Engineer: The target is a winged helix-turn-helix transcriptional regulator from Absicoccus: MVVHMRTIQRINQINDEINCLYHAASTKMGLADSEMMILYLLHDHEKLSQSDIIQRTGMTKQTVNSAIRRMEKGGWIHLGKRTQHRRIISLTLLGKQVLQQVLGPFIQAEEKIFDDWSQEEINLFLKLNCRYRDQLRHIVDHLSSERR

The starting antibody Fv is: VH: QVQLQQSDAELVKPGASVKISCKASGYSALLLPSHWAKQKPEQGLEWIGYIIPLWGEIKYNEKFKGKATLTADKSSSTAYMQLNSLTSEDSAVYFCKRGLVGHWGQGTTLTVSS VL: DIQMTQSPASLSVSVGETVTITCRASENIDDELAWYQQKQGKSPQLLVYAADKLEDGVPSRFSGSGSGTQYSLKINSLQSEDFGSYYCQHYYEDPHTFGGGTRLEIK

This is the structural model for those sequences.
């Protein structure tokens, strides 16, 4: 007898498998998961604050702070002077080399996943993911209100 | 957290060459520059250069070009420094480090003696 | 090359005293400076990086400060284990030059 999985169970299984693949990728690249995520963001956004990284990734402040300290001591990032209660994080020359030599090829290969997709498929995938995100946000916001 | 182990002390004759090793373990060891420094007895520290083991990028302090040759073995995560045409001026403790800043390895004492 | 002028070269002080060691860079190094402690026969141990960031596990009596070309390491209320040699090093550009060192001796 085939057991029917609920939609959320199927989504969770797919997400778990995707997360395992990203972890396997970071391991093969010699990066901690947090380091790969921060480098990926710095590929897309030339300058970020620690707060920006926390907000965009959902990593804890402790995880982000620990990764930033390791990356700074490793020589991959530079922390600018505190301005307006923020320090801006940017790549050093060595950090740009790590990004280009190690993570860059993965990012390029990852984008090619969509080469066989129609524009309609891409647009629908984005639309449905945004819809799911927005409905989930609404559920989470109600949890905060109810607990008050 | 990178753990470092340098090779044992060396006693060599003038004109010889020596190869000092620095093995690293831990996250990102292959992606971090392996820096080298020299310290003569009762003297300060001099930066020699670095190598990035994964893709072999090398930078030398101009003072040490020709004297030092940096190499690495990716499979063992080991960096090497070869010192050539040794003289008594090369007698020193040589330290390695992985990363821009951090703790230095335990050091390798080189004695060049006739 | 950027020259690092470290002073004093040596200092004789008692336990409980406060000391300040300085490094002057010949050019702006934009806070890319580390302080190391080296005890006799040992390797340099990181105390401070990025001019003012204390390495994990280093006692809070150590602090770094400065900017541009002038940097300081301060040790409040010296302990017996703090005696040894201290070095600054910049990592702003190649070569990563060290200061001449400061020997901190018990009076």
């Amino acid at each position: 007898m085939v057991v029917h999985m609920r939609t959320i169970q199927r989504i969770n299984q797919i997400n778990d498998e995707i997360n395992c693949l990203y972890h396997a990728a970071s391991t093969k690249m010699g990066l901690a998961d947090s380091e790969m995520m921060i480098l990926y963001l710095l590929h897309d956004h030339e300058k970020l604050s620690q707060s920006d990284i926390i907000q965009r990734t959902g990593m804890t402040k402790q995880t982000v702070n620990s990764a930033i300290r390791r990356m700074e001591k490793g020589g991959w990032i530079h922390l600018g002077k505190r301005t307006q209660h923020r320090r801006i994080i940017s790549l050093t020359l060595l950090g740009k080399q790590v990004l280009q030599q190690v993570l860059g090829p993965f990012i390029q290969a990852e984008e090619k996943i969509f080469d066989d997709w129609s524009q309609e498929e891409i647009n629908l995938f984005l639309k449905l993911n945004c819809r799911y995100r927005d409905q989930l946000r609404h559920i989470v916001d109600h949890l905060s209100s109810e607990r008050r | 957290q990178v753990q470092l182990q340098q090779s044992d002390a060396e006693l060599v004759k003038p004109g010889a060459s020596v190869k000092i090793s620095c093995k690293a373990s831990g996250y990102s060891a292959l992606l971090l520059p392996s820096h080298w420094a020299k310290q003569k007895p009762e003297q300060g520290l001099e930066w020699i250069g670095y190598i990035i083991p994964l893709w072999g990028e090398i930078k030398y302090n101009e003072k040490f070009k020709g004297k030092a040759t940096l190499t690495a073995d990716k499979s063992s995560s080991t960096a090497y420094m070869q010192l050539n045409s040794l003289t008594s001026e090369d007698s020193a403790v040589y330290f390695c480090k992985r990363g821009l800043v951090g703790h230095w390895g335990q050091g390798t004492t080189l004695t060049v003696s006739s | 090359d950027i020259q690092m002028t470290q002073s004093p070269a040596s200092l004789s002080v008692s336990v409980g005293e406060t000391v300040t060691i300085t490094c002057r860079a010949s050019e702006n190094i934009d806070d890319e400076l580390a302080w190391y402690q080296q005890k006799q026969g040992k390797s340099p141990q990181l105390l401070v990086y990025a001019a003012d960031k204390l390495e994990d596990g280093v006692p809070s009596r150590f602090s770094g400060s400065g900017s541009g070309t002038q940097y300081s390491l301060k040790i409040n209320s010296l302990q017996s284990e703090d005696f040894g040699s201290y070095y600054c090093q910049h990592y702003y550009e190649d070569p990563h030059t060290f200061g001449g060192g400061t020997r901190l001796e018990i009076k």

Where do they meet?

Analyst: All structures and outcomes here are computed, and none has been tested experimentally. Numbering is sequential along each chain; antibody residues carry VH or VL, and the rest are the target's.

VH L31 and VH L32 lie against W76, while VH S28 hydrogen-bonds to G30 and E35. VH P33, VH I52 and VH W55 gather around L94 on a target helix, and CDR-H3 holds the backbone of K73. VL supplies salt bridges to R69, E72, K73 and K81.

Engineer: What happens with VH S28->Y/V101->A?

Analyst: The modelled interaction gets much weaker. Tyrosine replaces the small hydroxyl side chain that bonds to G30 and E35, and alanine trims a valine resting on K73. The candidate has no reliable pose, so its new contacts are unknown, and either change could be responsible.

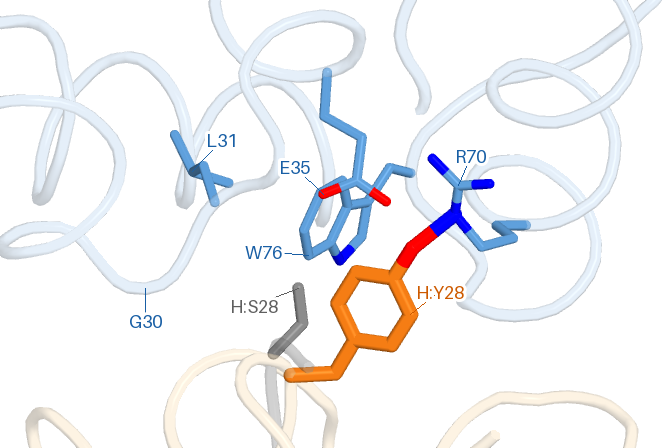
VH S28->Y near target G30, E35 and W76, with the old side chain gray, the new one orange and target residues blue. Here and below, any dashes link polar atoms that lie close in one sampled model; the discussion ignores those that don't recur across predictions.

Engineer: And VH L100->T/G102->A?

Analyst: That is predicted to diminish binding sharply. VH L100 bonds to K73 backbone to backbone and leans on G75, while VH G102 has no steady contact. No convincing arrangement emerges afterward. Branching close to the backbone, or losing a flexible glycine, may distort the loop.

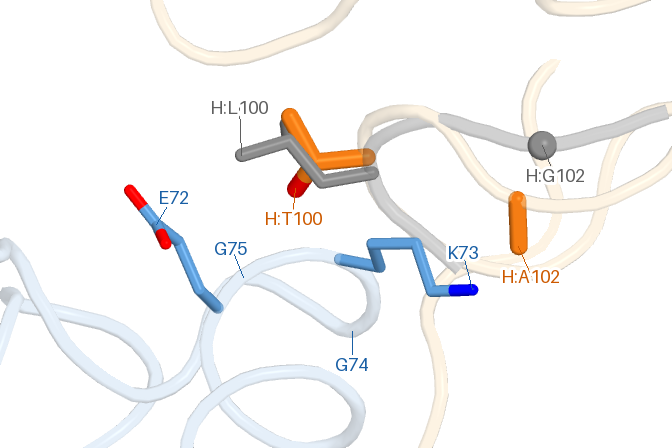
VH L100->T/G102->A beside target K73, G74 and G75.

Engineer: How about VH S28->L/VL D31->S?

Analyst: Predicted binding weakens. The changes remove both the hydroxyl that reaches G30 and E35 and the carboxylate paired with K81. The new placement is uncertain, and I cannot separate the two losses.

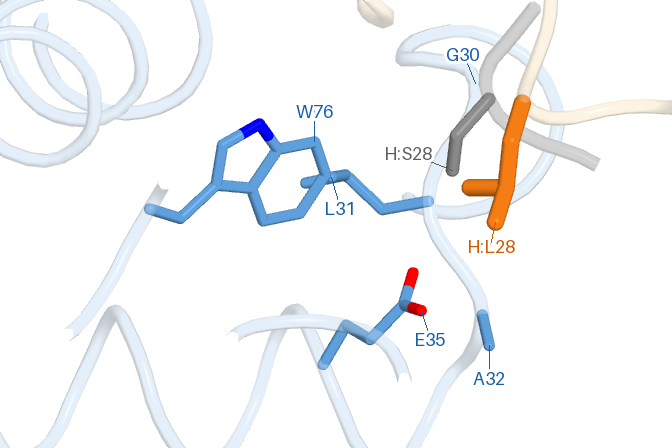
VH S28->L near target G30, E35 and W76.

Engineer: What does VH P33->S/I52->A do?

Analyst: It makes the modelled interaction far weaker. Both original residues touch L94, and the candidate finds no dependable pose. Shrinking them together may leave that hydrophobic side chain poorly covered.

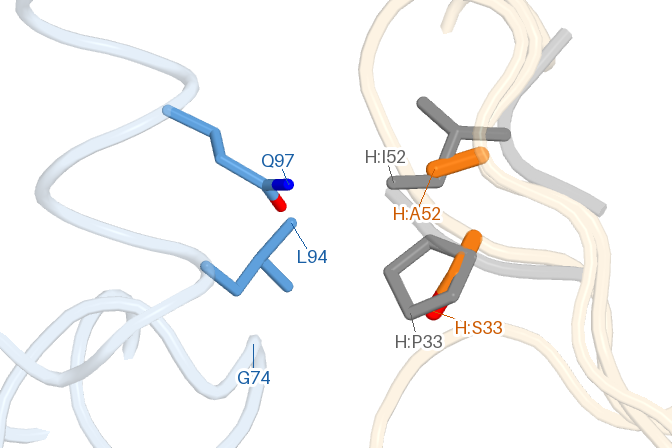
VH P33->S/I52->A overlaid on the earlier pose, near target L94 and Q97.

Engineer: And VH P33->E/L54->Y?

Analyst: This pair is predicted to boost binding, and both changes carry forward. Glutamate keeps the contact with L94, presumably through its methylene groups. Tyrosine rests against V102, which leucine only grazes, and its broad ring plausibly suits that nonpolar surface.

Nearby, VH W55 gains contact with V102 and a hydrogen bond to Q101, and the VH L31 backbone bonds to W76, although VH I52 eases away from L94. Neither change can take the credit alone.

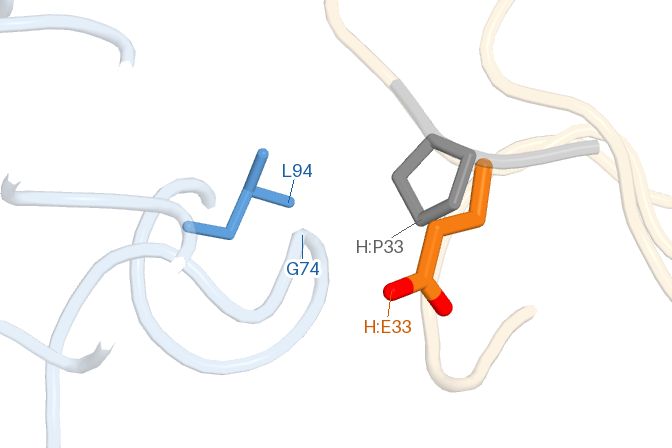
VH P33->E beside target G74 and L94.

Engineer: From there, what about VH I52->V/L100->R?

Analyst: Predicted binding is about level, so neither is kept. Valine gives up a marginal touch on L94. Arginine preserves leucine's backbone bond to K73 and its contact with G75, suggesting that these do not require leucine. VL E55 also settles against K73.

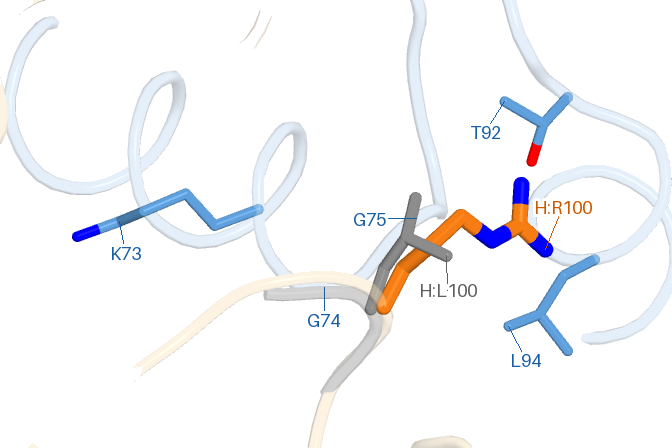
VH L100->R near target K73, G75 and T92.

Engineer: How does VH S28->K/VL A50->W fare?

Analyst: The modelled interaction weakens greatly. Lysine could in principle pair with E35, but it replaces serine's short hydrogen-bonding side chain. Tryptophan adds considerable bulk where alanine just brushes E72. Without a trustworthy pose, crowding is only a possible explanation.

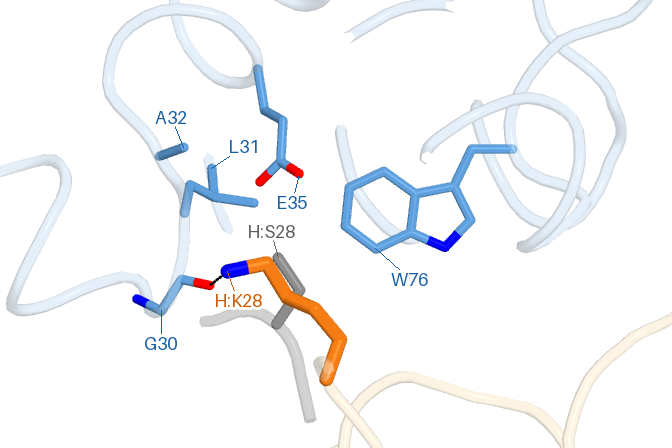
VH S28->K near target G30, E35 and W76.

Engineer: What about VL D31->Q/L54->Q?

Analyst: It is predicted to diminish binding substantially. Neutral glutamine cannot reproduce the salt bridge from VL D31 to K81. VL L54 bonds to R69 through its backbone, which glutamine could also do. That makes the lost charge the likelier cause, though the new contacts are unresolved.

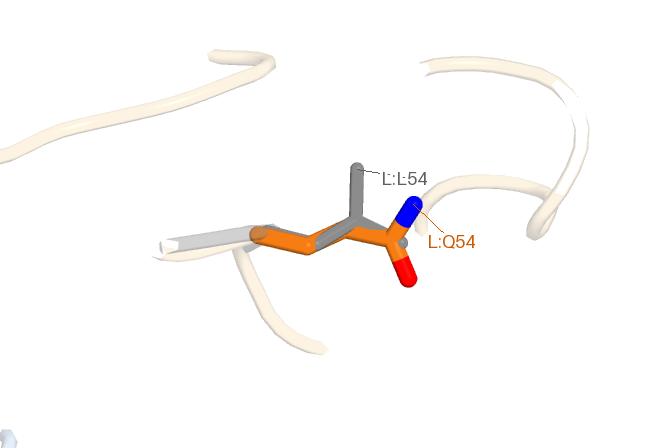
VL L54->Q overlaid on the earlier pose, with no target residue close enough to draw.

Engineer: And VH Y27->V/VL K53->R?

Analyst: Modelled binding is much weaker. Valine removes a ring that lies against target L31 and A32. VL K53 pairs with E72 but also sits near the positive R87, where arginine's larger charged group may be awkward. The candidate cannot be placed reliably, leaving both explanations open.

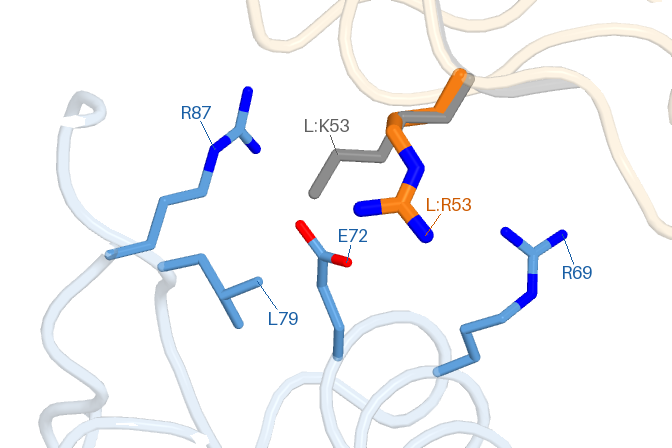
VL K53->R overlaid on the earlier pose, near target E72 and R87.

Engineer: What comes of VL E32->S/Y49->W?

Analyst: A large drop in predicted binding. VL E32 only skims H78, whereas the framework residue VL Y49 lies against R69 and K73 and hydrogen-bonds to R69. Tryptophan may be too large there, but no clear pose confirms it, and serine could contribute.

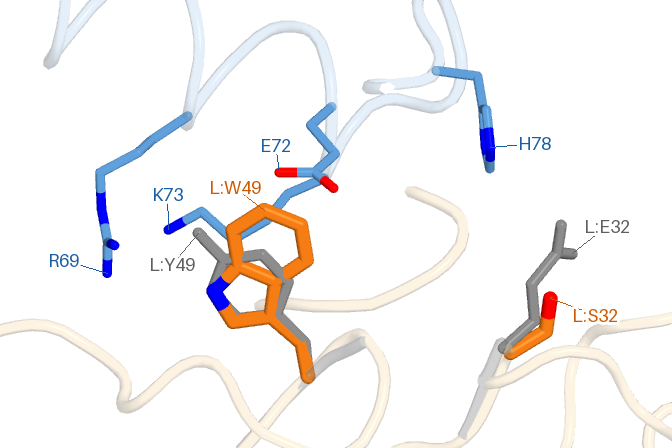
VL E32->S/Y49->W overlaid on the earlier pose, near target R69, K73 and H78.

Engineer: And VL E32->D/L54->A?

Analyst: The modelled interaction is essentially unchanged, and the best design so far stays. The shorter aspartate loses the faint H78 contact, while alanine keeps the backbone bond to R69. Neither original side chain appears essential.

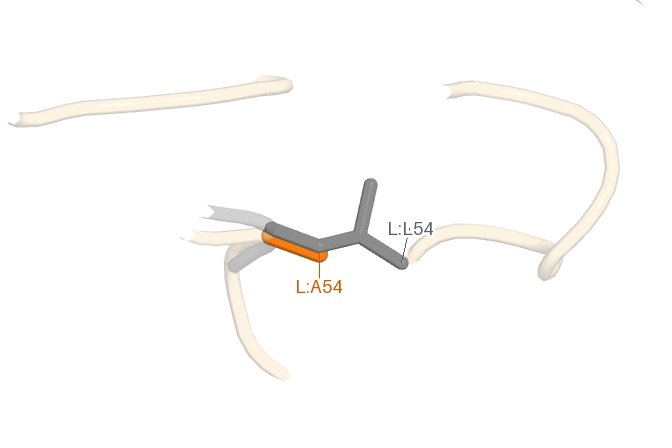
VL L54->A, with no target residue close enough to draw.

Engineer: What happens with VH Y54->L/L100->I?

Analyst: This candidate is predicted to diminish binding severely. It removes the ring on V102 and alters the residue whose backbone holds K73, and no reliable pose remains. Isoleucine, like the earlier threonine, branches next to the backbone and may strain CDR-H3, though neither appears on its own.

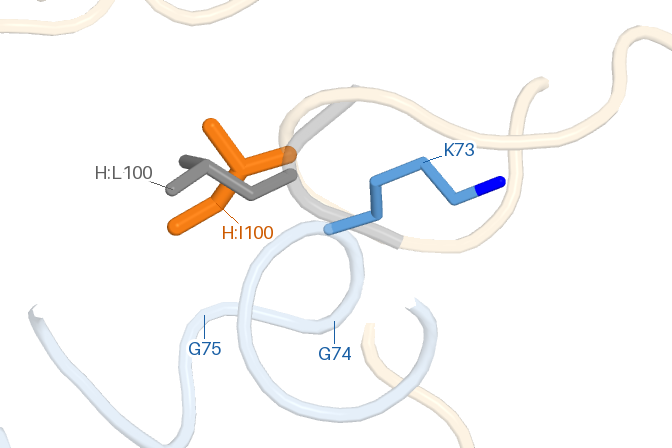
VH L100->I overlaid on the earlier pose, beside target K73, G74 and G75.

Engineer: How about VH P53->I/L100->R?

Analyst: The modelled interaction gets stronger, making this the best design so far. VH position 53 has no steady target contact before or after, and arginine retains the K73 and G75 contacts. VH W55 gains contact with L94 and loses V102, while VH L31 loses its backbone bond to W76.

These contacts do not explain the gain. Since arginine also appears in a neutral pair, replacing proline may help by relaxing CDR-H2, but that is an inference.

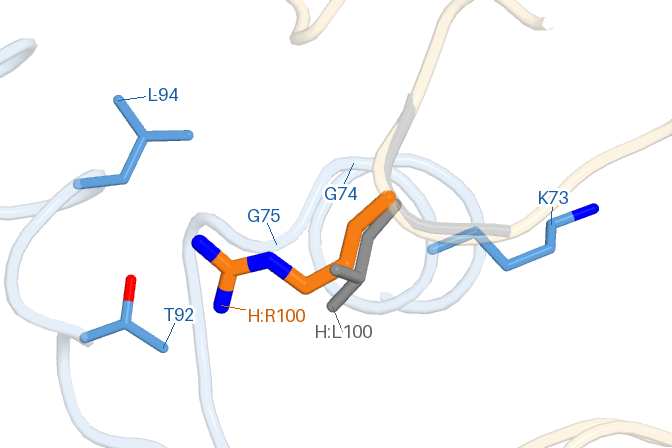
VH L100->R near target K73, G75 and L94.

Engineer: On that design, what does VH Y27->R/L31->W do?

Analyst: It is predicted to diminish binding. Arginine keeps the A32 contact and adds a hydrogen bond to the backbone of target L31. Tryptophan still touches W76 and V102 and adds bonds to M29 and W76, but loses leucine's contact with target L31. Meanwhile, VH Y54 comes off V102 and VH W55 off L94. The added hydrogen bonds apparently fail to repay the lost hydrophobic packing.

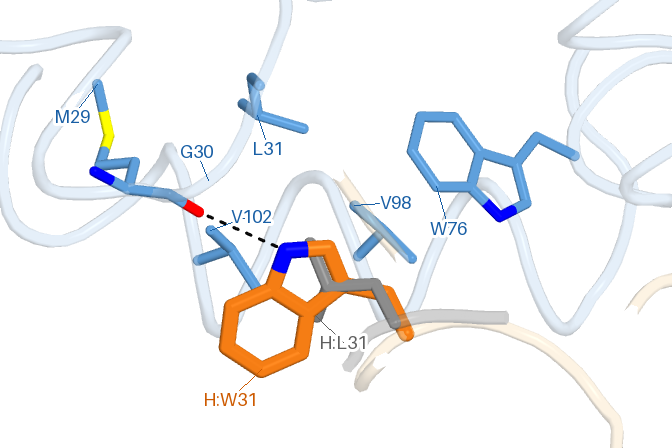
VH L31->W among target M29, L31, W76 and V102.

Engineer: And VH S28->R/W55->F?

Analyst: Predicted binding holds about steady, and the pair is not adopted. Arginine exchanges serine's hydrogen bonds and W76 contact for a salt bridge to E35, while approaching the like-charged R70. Phenylalanine loses the Q101 hydrogen bond but covers the same helix and reaches V102. VH L31 regains its bond to W76 and touches V98. So a large residue can fit at VH position 28, at least in this pairing.

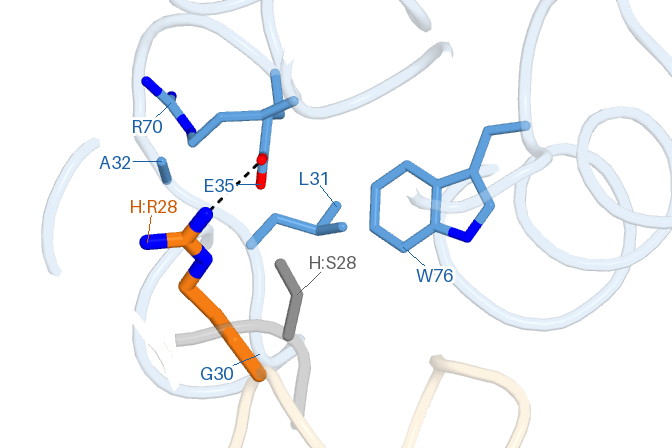
VH S28->R near target G30, E35 and R70.

Engineer: What about VH E57->T/VL Y49->F?

Analyst: Together they are predicted to boost binding, and both are kept. Threonine drops a marginal contact with Q97. Phenylalanine loses the hydrogen bond to R69 but lies against E72 as well as R69 and K73, suggesting that a plain ring suits the carbon stems of these charged residues. VH L31 also loses contact with target L31. Which change drives the gain is unresolved.

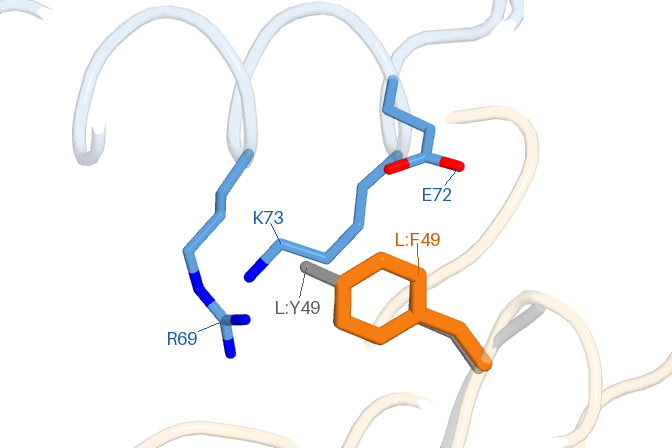
VL Y49->F beside target R69, E72 and K73.

Engineer: And VH E33->V/VL E55->G?

Analyst: The modelled interaction becomes far weaker. Glycine removes the salt bridge to K73 and may loosen CDR-L2, while valine changes the shape presented to L94. With no dependable pose, I cannot assign the loss to either.

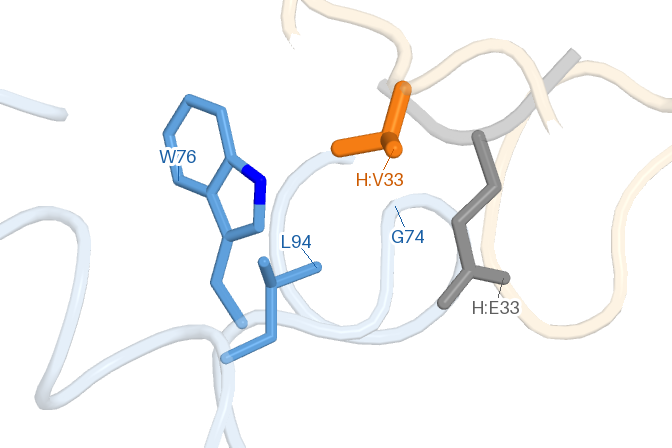
VH E33->V near target G74, W76 and L94.

Engineer: Which design is best overall?

Analyst: The one carrying VH P33->E/P53->I/L54->Y/E57->T/L100->R and VL Y49->F. It has a confidently modelled interface and is predicted to bind far better than the start: VH: QVQLQQSDAELVKPGASVKISCKASGYSALLLESHWAKQKPEQGLEWIGYIIIYWGTIKYNEKFKGKATLTADKSSSTAYMQLNSLTSEDSAVYFCKRGRVGHWGQGTTLTVSS VL: DIQMTQSPASLSVSVGETVTITCRASENIDDELAWYQQKQGKSPQLLVFAADKLEDGVPSRFSGSGSGTQYSLKINSLQSEDFGSYYCQHYYEDPHTFGGGTRLEIK

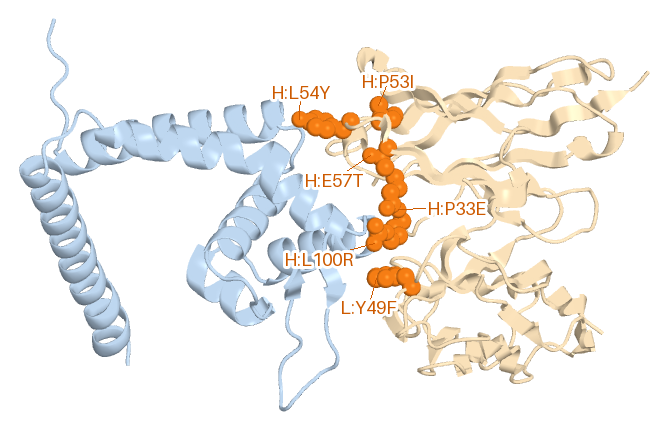
The final complex, with the target pale blue, the binder pale orange and side chains that differ from the start as orange spheres.

Engineer: What does this target want from a binder?

Analyst: The predictions favor aromatic rings at VH 54 and 55 along the helix from L94 to V102, leucines at VH 31 and 32 against W76, and tyrosine at VH 27 beside A32. Glutamate at VH 33 can cover L94, and isoleucine suits VH 53 without steadily touching the target. VH 28 does best with a partner for E35, either serine or, in one pairing, arginine. VH 100 and 101 hold K73 through their backbones, with leucine or arginine fitting the former.

On the charged patch, they favor phenylalanine at VL 49, lysine at VL 53 facing E72, and acids at VL 31, 55 and 56 facing K81, K73 and R69 respectively.

They disfavor removing the acids at VL 31 or 55, tryptophan at VL 49 or 50, threonine or isoleucine at VH 100, and trading hydrophobic packing for extra hydrogen bonds. Because every change comes paired with another, each preference at a single position remains an inference.